# Designing a minibinder for a Porticoccus methyltransferase

The starting design is a 94-residue minibinder that lays a strand and a helix against a class I SAM-dependent methyltransferase from Porticoccus. All structures and binding effects here are computed, and would need experiments to confirm them.

Target: MEFTPDRYEMLVRTEQTHFWFCARRSMVLELIRRFCPKPVETLADIGCGSGYNLTHLQTYGEHLVGIDRLVLLSPQMKTLAPDTQLIAGDVQELPLGNKSVDMMTSLDVLEHVDDHKMLRELSRTLKSNSILIITVPAQPWLWSNRDIQAGHKRRYTKTTLTQILEQAGFTIRYVNYYQFLLFPLVVISRFLWKKRQFQAYEENPGKITNHVLLKISMIENWLAKRGAKFPWGSSLVVVAQKC

Starting binder: MKLEKTITTEDGRTITVTLTEFEEDGDTIVRVEINLEGTGTLTFKFKRNPALSPSAFTLIDLGEVSEALLKDEEFYKNIFEILDIVIKFFKELA

Backbone model:
């Protein structure tokens, strides 16, 4: 993966404005409200990247912790709440004590690493009966050059994700596909249109297109909030509880 | 305590990663310095956070920030190796 200054700045800006990231964040916040209705003492975002999502988690935990190798390049340090801590770390060997965290999020991280090793660390560091929220890319048959460029090692099915979580000592509280409404466009583009055209549309949509895609994604989030379960989607979300 | 390691870039320059541990205002501070030969330095300050873990170091401040270094392509080509060195050093300090 070629990493340049311009690419890093684009990734940070994309996290803030891109429809996919905004919709994922909104979905995750709703799941937090549902499964952890009272603020916890320590909330950790494992693989936090720039730390941007931590700026939206302030009301859900008294102490926020972000862990990532890239924390050294974080532009968010000055905008984070006073009780938020950025820690440089390897998600496969967390610099966290046993049973030290009351709730965790890990959003599109597991696919980049040895997932069994990482899940053992999440299990070790999470307190009993605590909630873990994970998102990952779904549908192995969707594998493409985008996954290679992203540094992905795998994509998951509902079954493979829930099995490895259960093997690591978690009970599944919620699982759903997301980006379901936009899924047919992704599939059609792969088989009927030039791959390059669709990749540009997904990676860097214009403002109007991004707004429309966000609205569609937010309608989907509303349906899921009302109980909808989707049979397919380009991504998966799981709410797991440590036994 | 001081830990140091170097990387040679493709264009022959040296990247030096240095961690220095010292006391400041009752806290144990670790300064991380990343220098690219002839270009500049990035400096970061971390604080030990033993309440989380003996190996936890929280980023608390930035020191010197070289604009020339942040624009240098050889820095970014080696960024993940630099980060791995820093993480390894934190484990050694723990």
């Amino acid at each position: 993966m070629e990493f340049t200054p311009d690419r890093y700045e684009m990734l940070v800006r994309t996290e803030q404005t891109h429809f996919w990231f905004c919709a994922r964040r909104s979905m995750v916040l709703e799941l937090i409200r549902r499964f952890c209705p009272k603020p916890v003492e320590t909330l950790a975002d494992i693989g936090c990247g720039s730390g941007y999502n931590l700026t939206h988690l302030q009301t859900y935990g008294e102490h926020l912790v972000g862990i990532d190798r890239l924390v050294l390049l974080s532009p968010q340090m000055k905008t984070l709440a006073p009780d938020t801590q950025l820690i440089a770390g390897d998600v496969q060997e967390l610099p966290l004590g046993n049973k030290s965290v009351d709730m965790m999020t890990s959003l599109d991280v597991l696919e980049h690493v040895d997932d069994h090793k990482m899940l053992r660390e999440l299990s070790r560091t999470l307190k009993s009966n605590s909630i873990l929220i994970i998102t990952v890319p779904a549908q192995p048959w969707l594998w493409s050059n985008r996954d290679i460029q992203a540094g992905h090692k795998r994509r998951y099915t509902k079954t493979t994700l829930t099995q490895i979580l259960e093997q690591a000592g978690f009970t599944i509280r919620y699982v759903n596909y997301y980006q379901f409404l936009l899924f047919p466009l992704v599939v059609i583009s792969r088989f009927l249109w030039k791959k390059r055209q669709f990749q540009a549309y997904e990676e860097n949509p214009g403002k109007i297109t991004n707004h429309v895609l966000l609205k569609i994604s937010m309608i989907e989030n509303w349906l899921a909030k009302r109980g909808a379960k989707f049979p397919w989607g380009s991504s998966l979300v799981v709410v797991a509880q440590k036994c | 305590m001081k830990l140091e390691k170097t990387i040679t870039t493709e264009d022959g320059r040296t990247i030096t990663v240095t961690l220095t541990e010292f006391e400041e205002d009752g806290d144990t501070i670790v300064r991380v310095e990343i220098n690219l030969e002839g270009t500049g330095t990035l400096t970061f300050k971390f604080k030990r956070n033993p309440a989380l873990s003996p190996s936890a170091f929280t980023l608390i401040d930035l020191g010197e920030v070289s604009e020339a270094l942040l624009k240098d392509e050889e820095f970014y080509k080696n960024i993940f190796e630099i980060l791995d060195i820093v993480i390894k050093f934190f484990k050694e300090l723990a």

Binder strand 5 makes a backbone hydrogen bond from L59 to target L86, and the preceding loop rests L52 against target V65 and L96. Helix 2 covers target F3, L70, L72 and A88, with salt bridges from D84 to target R69 and K91 to target E93.

Each candidate is compared with the parent sequence, the best design up to that point. Residues belong to the binder unless marked as the target's.

## Candidate 1

Q: Would L83M/I87M be a stronger or a weaker binder?

A: Stronger, the prediction says. Both helix 2 positions keep their partners: target R69, L70 and L72 for residue 83, and target A88 and G89 for residue 87. Y76 gains target Y8, and I79 and F80 gain target L70, although K91 fits less closely against target E93. Flexible methionines may let the helix settle, but neither swap can be credited alone. Both carry forward.

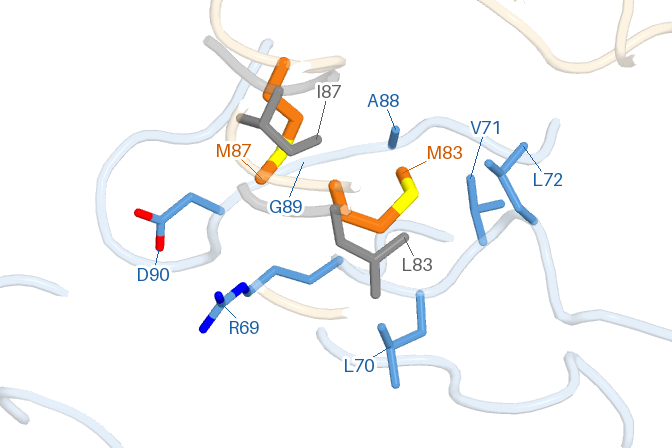
L83M/I87M near target R69, L70, L72, A88 and G89, with old side chains gray, new ones orange and target residues blue. Dashes in these pictures mark polar contacts in a single prediction; the description keeps to bonds found in a majority of the models.

## Candidate 2

Q: How does A56I affect recognition of the target?

A: Predicted recognition suffers greatly. The loop residue A56 sits against target P95, and with isoleucine no reliable complex emerges. A branched side chain probably needs more room than this spot offers. The parent sequence stays.

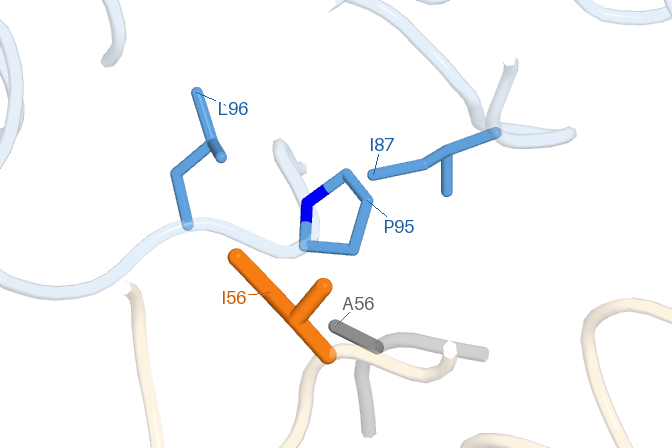
A56I beside target I87, P95 and L96.

## Candidate 3

Q: Does T58A/D61E/M87I bind less well than the parent sequence?

A: No, it is predicted to bind far better. On strand 5, A58 gives up threonine's hydrogen bond to target Q85 but still touches that residue, while E61 loses aspartate's faint contact with target M77. The restored I87 adds target R69 to its partners. F57 gains a backbone hydrogen bond with target A88 and L52 reaches target I87, though F46 leaves target L72. Closer strand pairing may explain the gain, which belongs to the swaps as a group. All three carry forward.

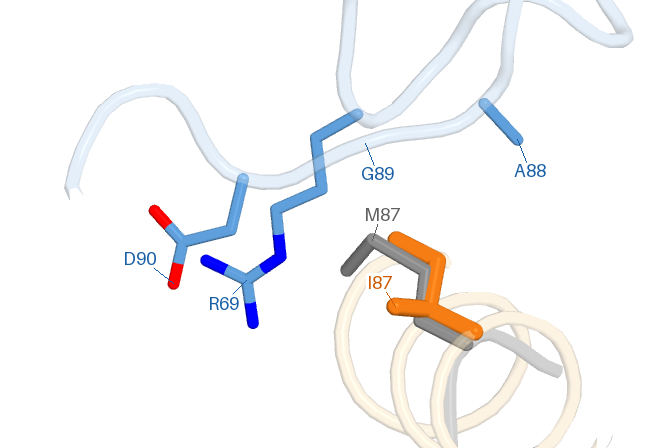
M87I beside target R69, A88, G89 and D90.

## Candidate 4

Q: What's the binding verdict on I29F?

A: Strongly unfavorable, with no dependable binding pose predicted. I29, on strand 3, has no lasting target contact, so the interface does not explain this. The larger ring might disturb the binder's own fold. The swap is dropped.

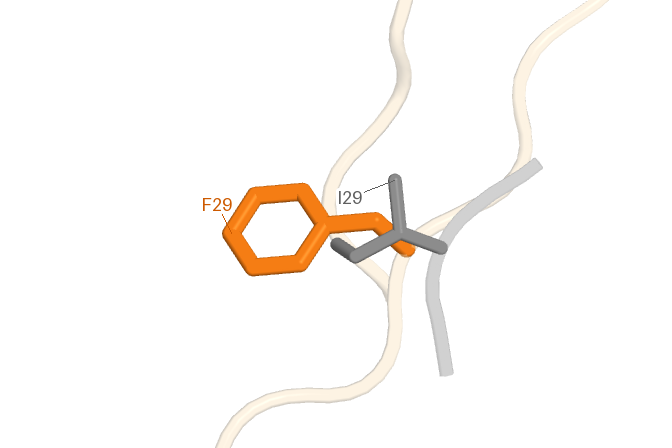
I29F laid onto the parent's pose, with no target residue near enough to draw.

## Candidate 5

Q: Does E73D weaken the interaction?

A: No, the modelled interaction is essentially unaffected. E73 in helix 2 leans on target P5, which the shorter aspartate only grazes. That contact seems to matter little, and the parent sequence stands.

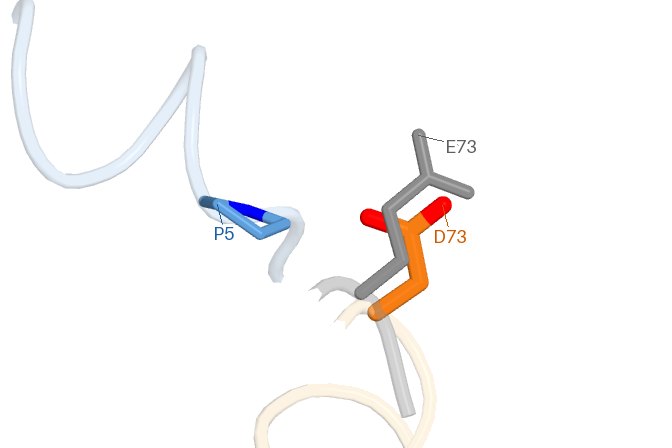
E73D beside target P5.

## Candidate 6

Q: Would E61L/F80I/D84N be a stronger or a weaker binder?

A: Far weaker, it seems, as no convincing complex is predicted. In the parent's helix 2, F80 covers target F3, R69 and L70, and D84 pairs with target R69. Isoleucine lacks the broad ring and asparagine lacks the charge, so either could undermine this patch. E61 has no steady partner, but its replacement may also contribute. None is kept.

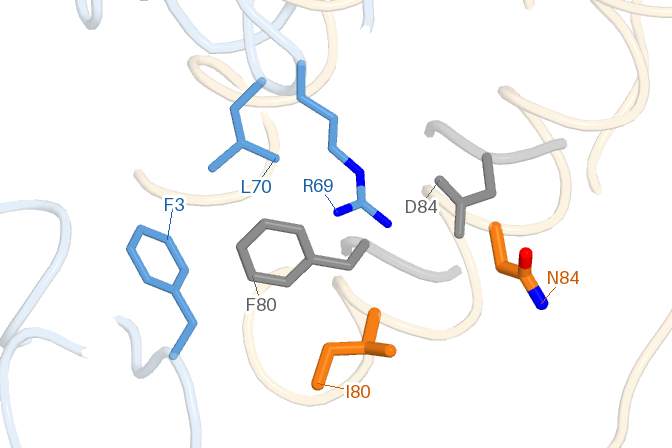
F80I/D84N laid onto the parent's pose near target F3, R69 and L70.

## Candidate 7

Q: What does L52I/E73D do to recognition?

A: Recognition is predicted to suffer badly. In the loop, I52 keeps target I87, L96 and the backbone bond to target G97, but loses target V65. A56 shifts from target P95 to target I87, and F57 loses its backbone bond to target A88. D73 again only skims target P5. Since E73D alone is neutral, L52I is the likely cause, perhaps because branching nearer the backbone displaces the loop. Both swaps are dropped.

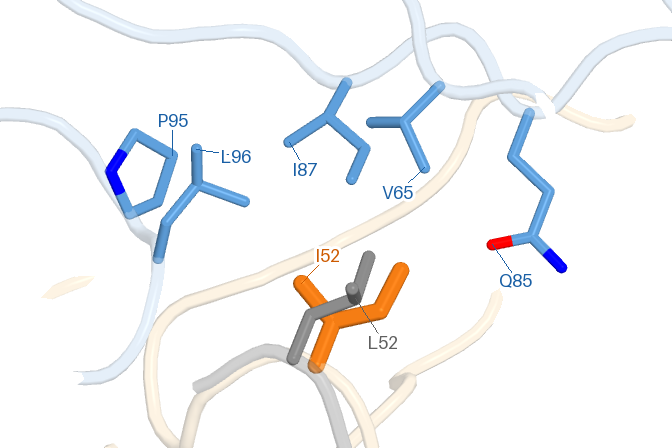
L52I among target V65, I87, P95 and L96.

## Candidate 8

Q: Does S53A/L59D/F75V bind less well than the parent sequence?

A: Yes, far less well by prediction, with no trustworthy pose. In the parent, loop residue S53 meets target P95 and L96, L59 meets target M77 while bonding to target L86, and F75 in helix 2 meets target L73. Putting a charge in place of L59 looks costly, but the effects cannot be separated. The parent sequence stays.

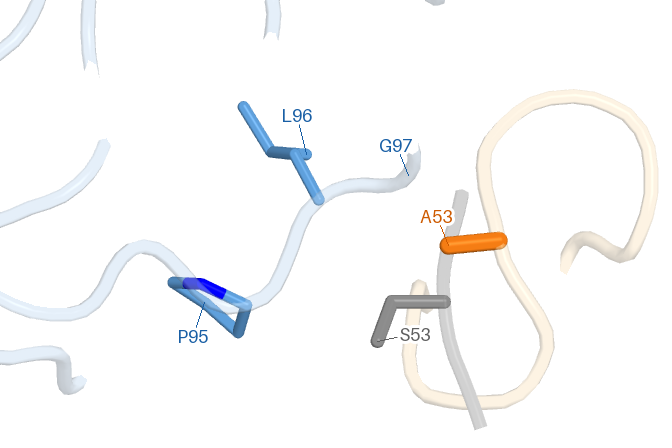
S53A beside target P95, L96 and G97.

## Candidate 9

Q: What's the binding verdict on E61D?

A: Unfavorable: weaker predicted binding. Aspartate on strand 5 brushes target M77 again, while E73 loses target P5, and F75 and I79 lose target L73. This reversal suggests that D61E supplies part of candidate 3's gain. Glutamate generally suits strands better and may help indirectly, since it has no steady target contact. E61 stays.

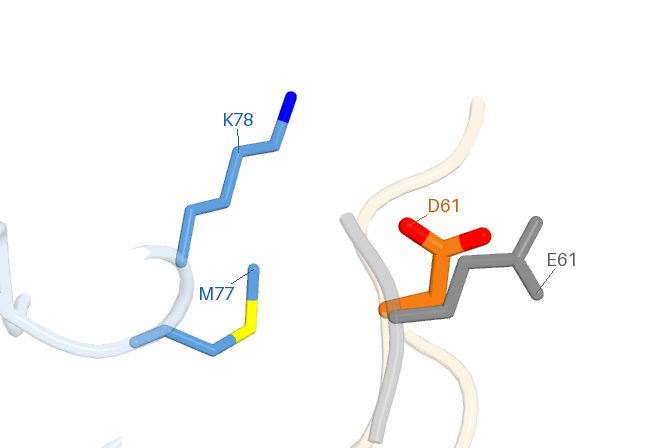
E61D near target M77 and K78.

## Candidate 10

Q: Does D27F/E73D weaken the interaction?

A: No, the computed interaction hardly changes. Position 27, on strand 3, makes no regular target contact with either side chain, and D73 once more loosens an apparently dispensable contact with target P5. Neither swap is adopted.

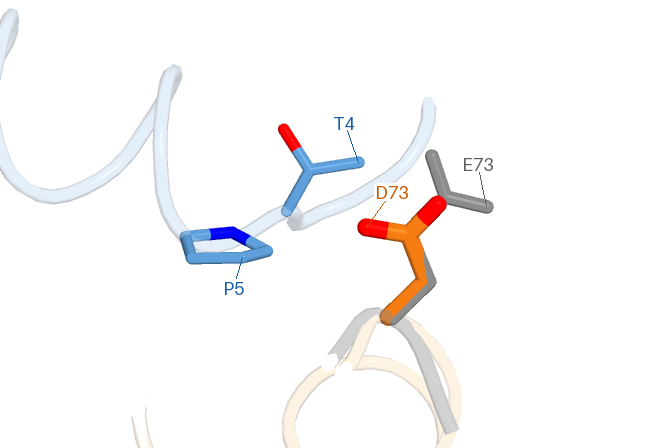
E73D near target T4 and P5.

## Candidate 11

Q: Would F44A be a stronger or a weaker binder?

A: Stronger, according to the model. F44 on strand 4 rests against target L72, which alanine scarcely reaches. However, L42 and F46 now meet that leucine and F46 also gains target A88, while I79 loses target L73. Removing the ring seems to let its neighbors close in. F44A joins the parent sequence.

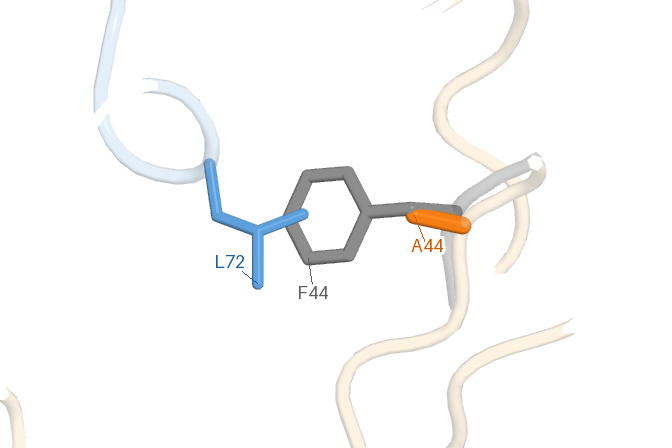
F44A beside target L72.

## Candidate 12

Q: How does A56E/I60E/I87R affect recognition?

A: Predicted recognition drops sharply, and no credible pose remains. Each swap puts a charge at a nonpolar position: A56 by target P95, I60 at the fringe of target M77, and I87 against target R69, A88 and G89. R87 could repel target R69, and E56 could be crowded, as I56 seems to be. No single cause is isolated, and none carries forward.

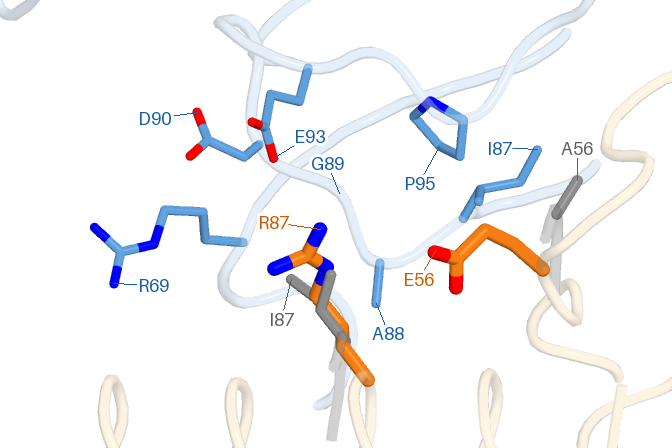
I87R and A56E near target R69, A88, G89 and P95.

## Candidate 13

Q: Does I60W/E73K/I87H bind less well than the parent sequence?

A: Yes, much less well in the prediction. W60, like isoleucine, hardly reaches target M77, and K73 loosens the contact with target P5. H87 keeps target G89 but loses target R69 and A88. L59 gains side-chain contact with target L86, yet F46 loses target A88 and K77 loses its salt bridge to target E2. A poor fit of the polar ring at 87 is plausible, though not tested alone. All three are dropped.

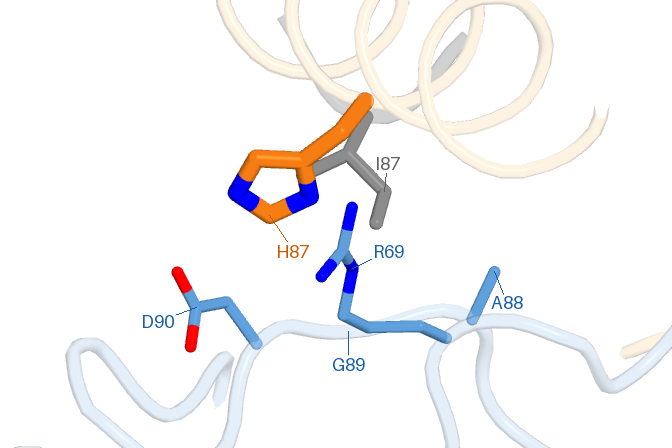
I87H beside target R69, A88, G89 and D90.

## Candidate 14

Q: What's the binding verdict on F46L?

A: Indifferent: no real change is predicted. F46 on strand 4 touches target V71, L72 and A88, whereas leucine only brushes the last two. L59 also loses target L72, and K77 its bridge to target E2. The contacts do not explain why these losses cost so little. F46 stays.

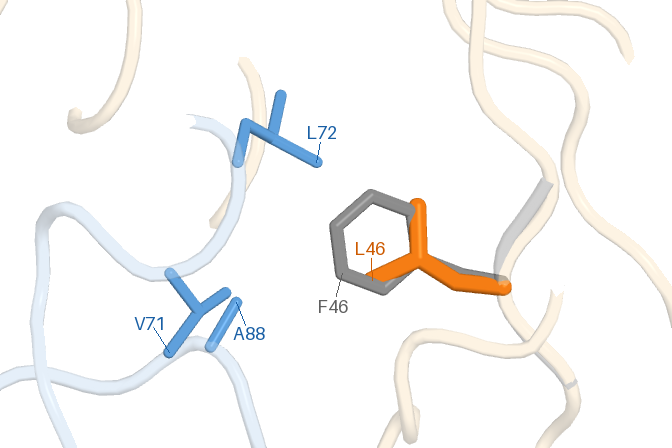
F46L near target V71, L72 and A88.

## Candidate 15

Q: Does L62N weaken the interaction?

A: Yes, it weakens the modelled interaction. L62 on strand 5 lightly touches target L72, and asparagine instead hydrogen-bonds to that residue's backbone. I79 regains target L73, but F46 and L59 lose target L72, F57 loses its backbone bond, and E73 nears the like-charged target E2. The new bond apparently cannot repay the disturbed fit. L62 stays.

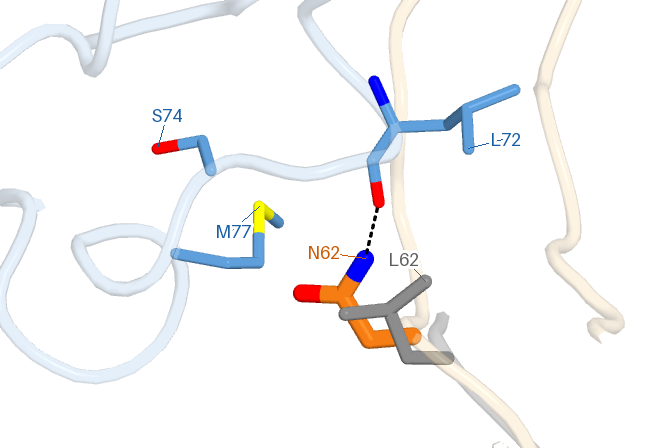
L62N near target L72, S74 and M77.

## What this target wants

The best design is candidate 11, which differs from the start by F44A/T58A/D61E/L83M. It is predicted to bind far better, through a confidently modelled interface.

Final binder: MKLEKTITTEDGRTITVTLTEFEEDGDTIVRVEINLEGTGTLTAKFKRNPALSPSAFALIELGEVSEALLKDEEFYKNIFEIMDIVIKFFKELA

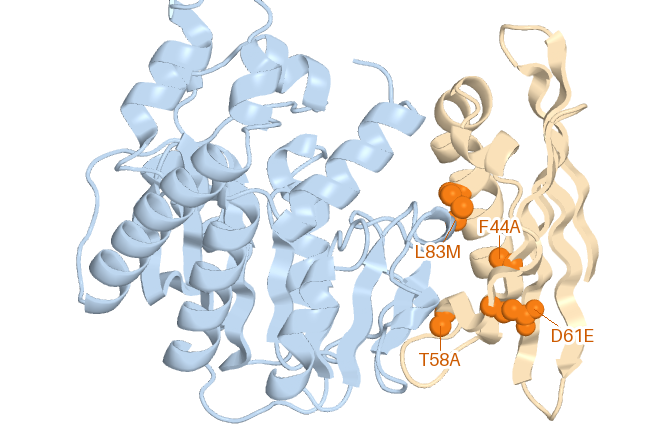
The final complex, with the target pale blue, the binder pale orange and side chains that differ from the start as orange spheres.

The predictions favor a strand anchored by backbone bonds from F57 and L59 to target A88 and L86, with glutamate over aspartate at 61 and leucine over asparagine at 62. In the loop, they favor leucine at 52 and a small residue at 56. Around target L72, a small residue at 44 appears to let L42 and F46 approach, and 46 tolerates leucine.

On helix 2, the favored design sets aromatic Y76 and F80 against target F3, and nonpolar M83 and I87 beside target R69. D84 and K91 complement target R69 and E93. Evidence for individual helix residues is less direct, as most are changed only in groups or not at all. Position 73 accepts either acidic residue.

The predictions argue against bulk at 29 or 56, isoleucine at 52 and, more tentatively, charged or polar side chains at 59 and 87. They also disfavor trading a snug nonpolar fit for an isolated hydrogen bond.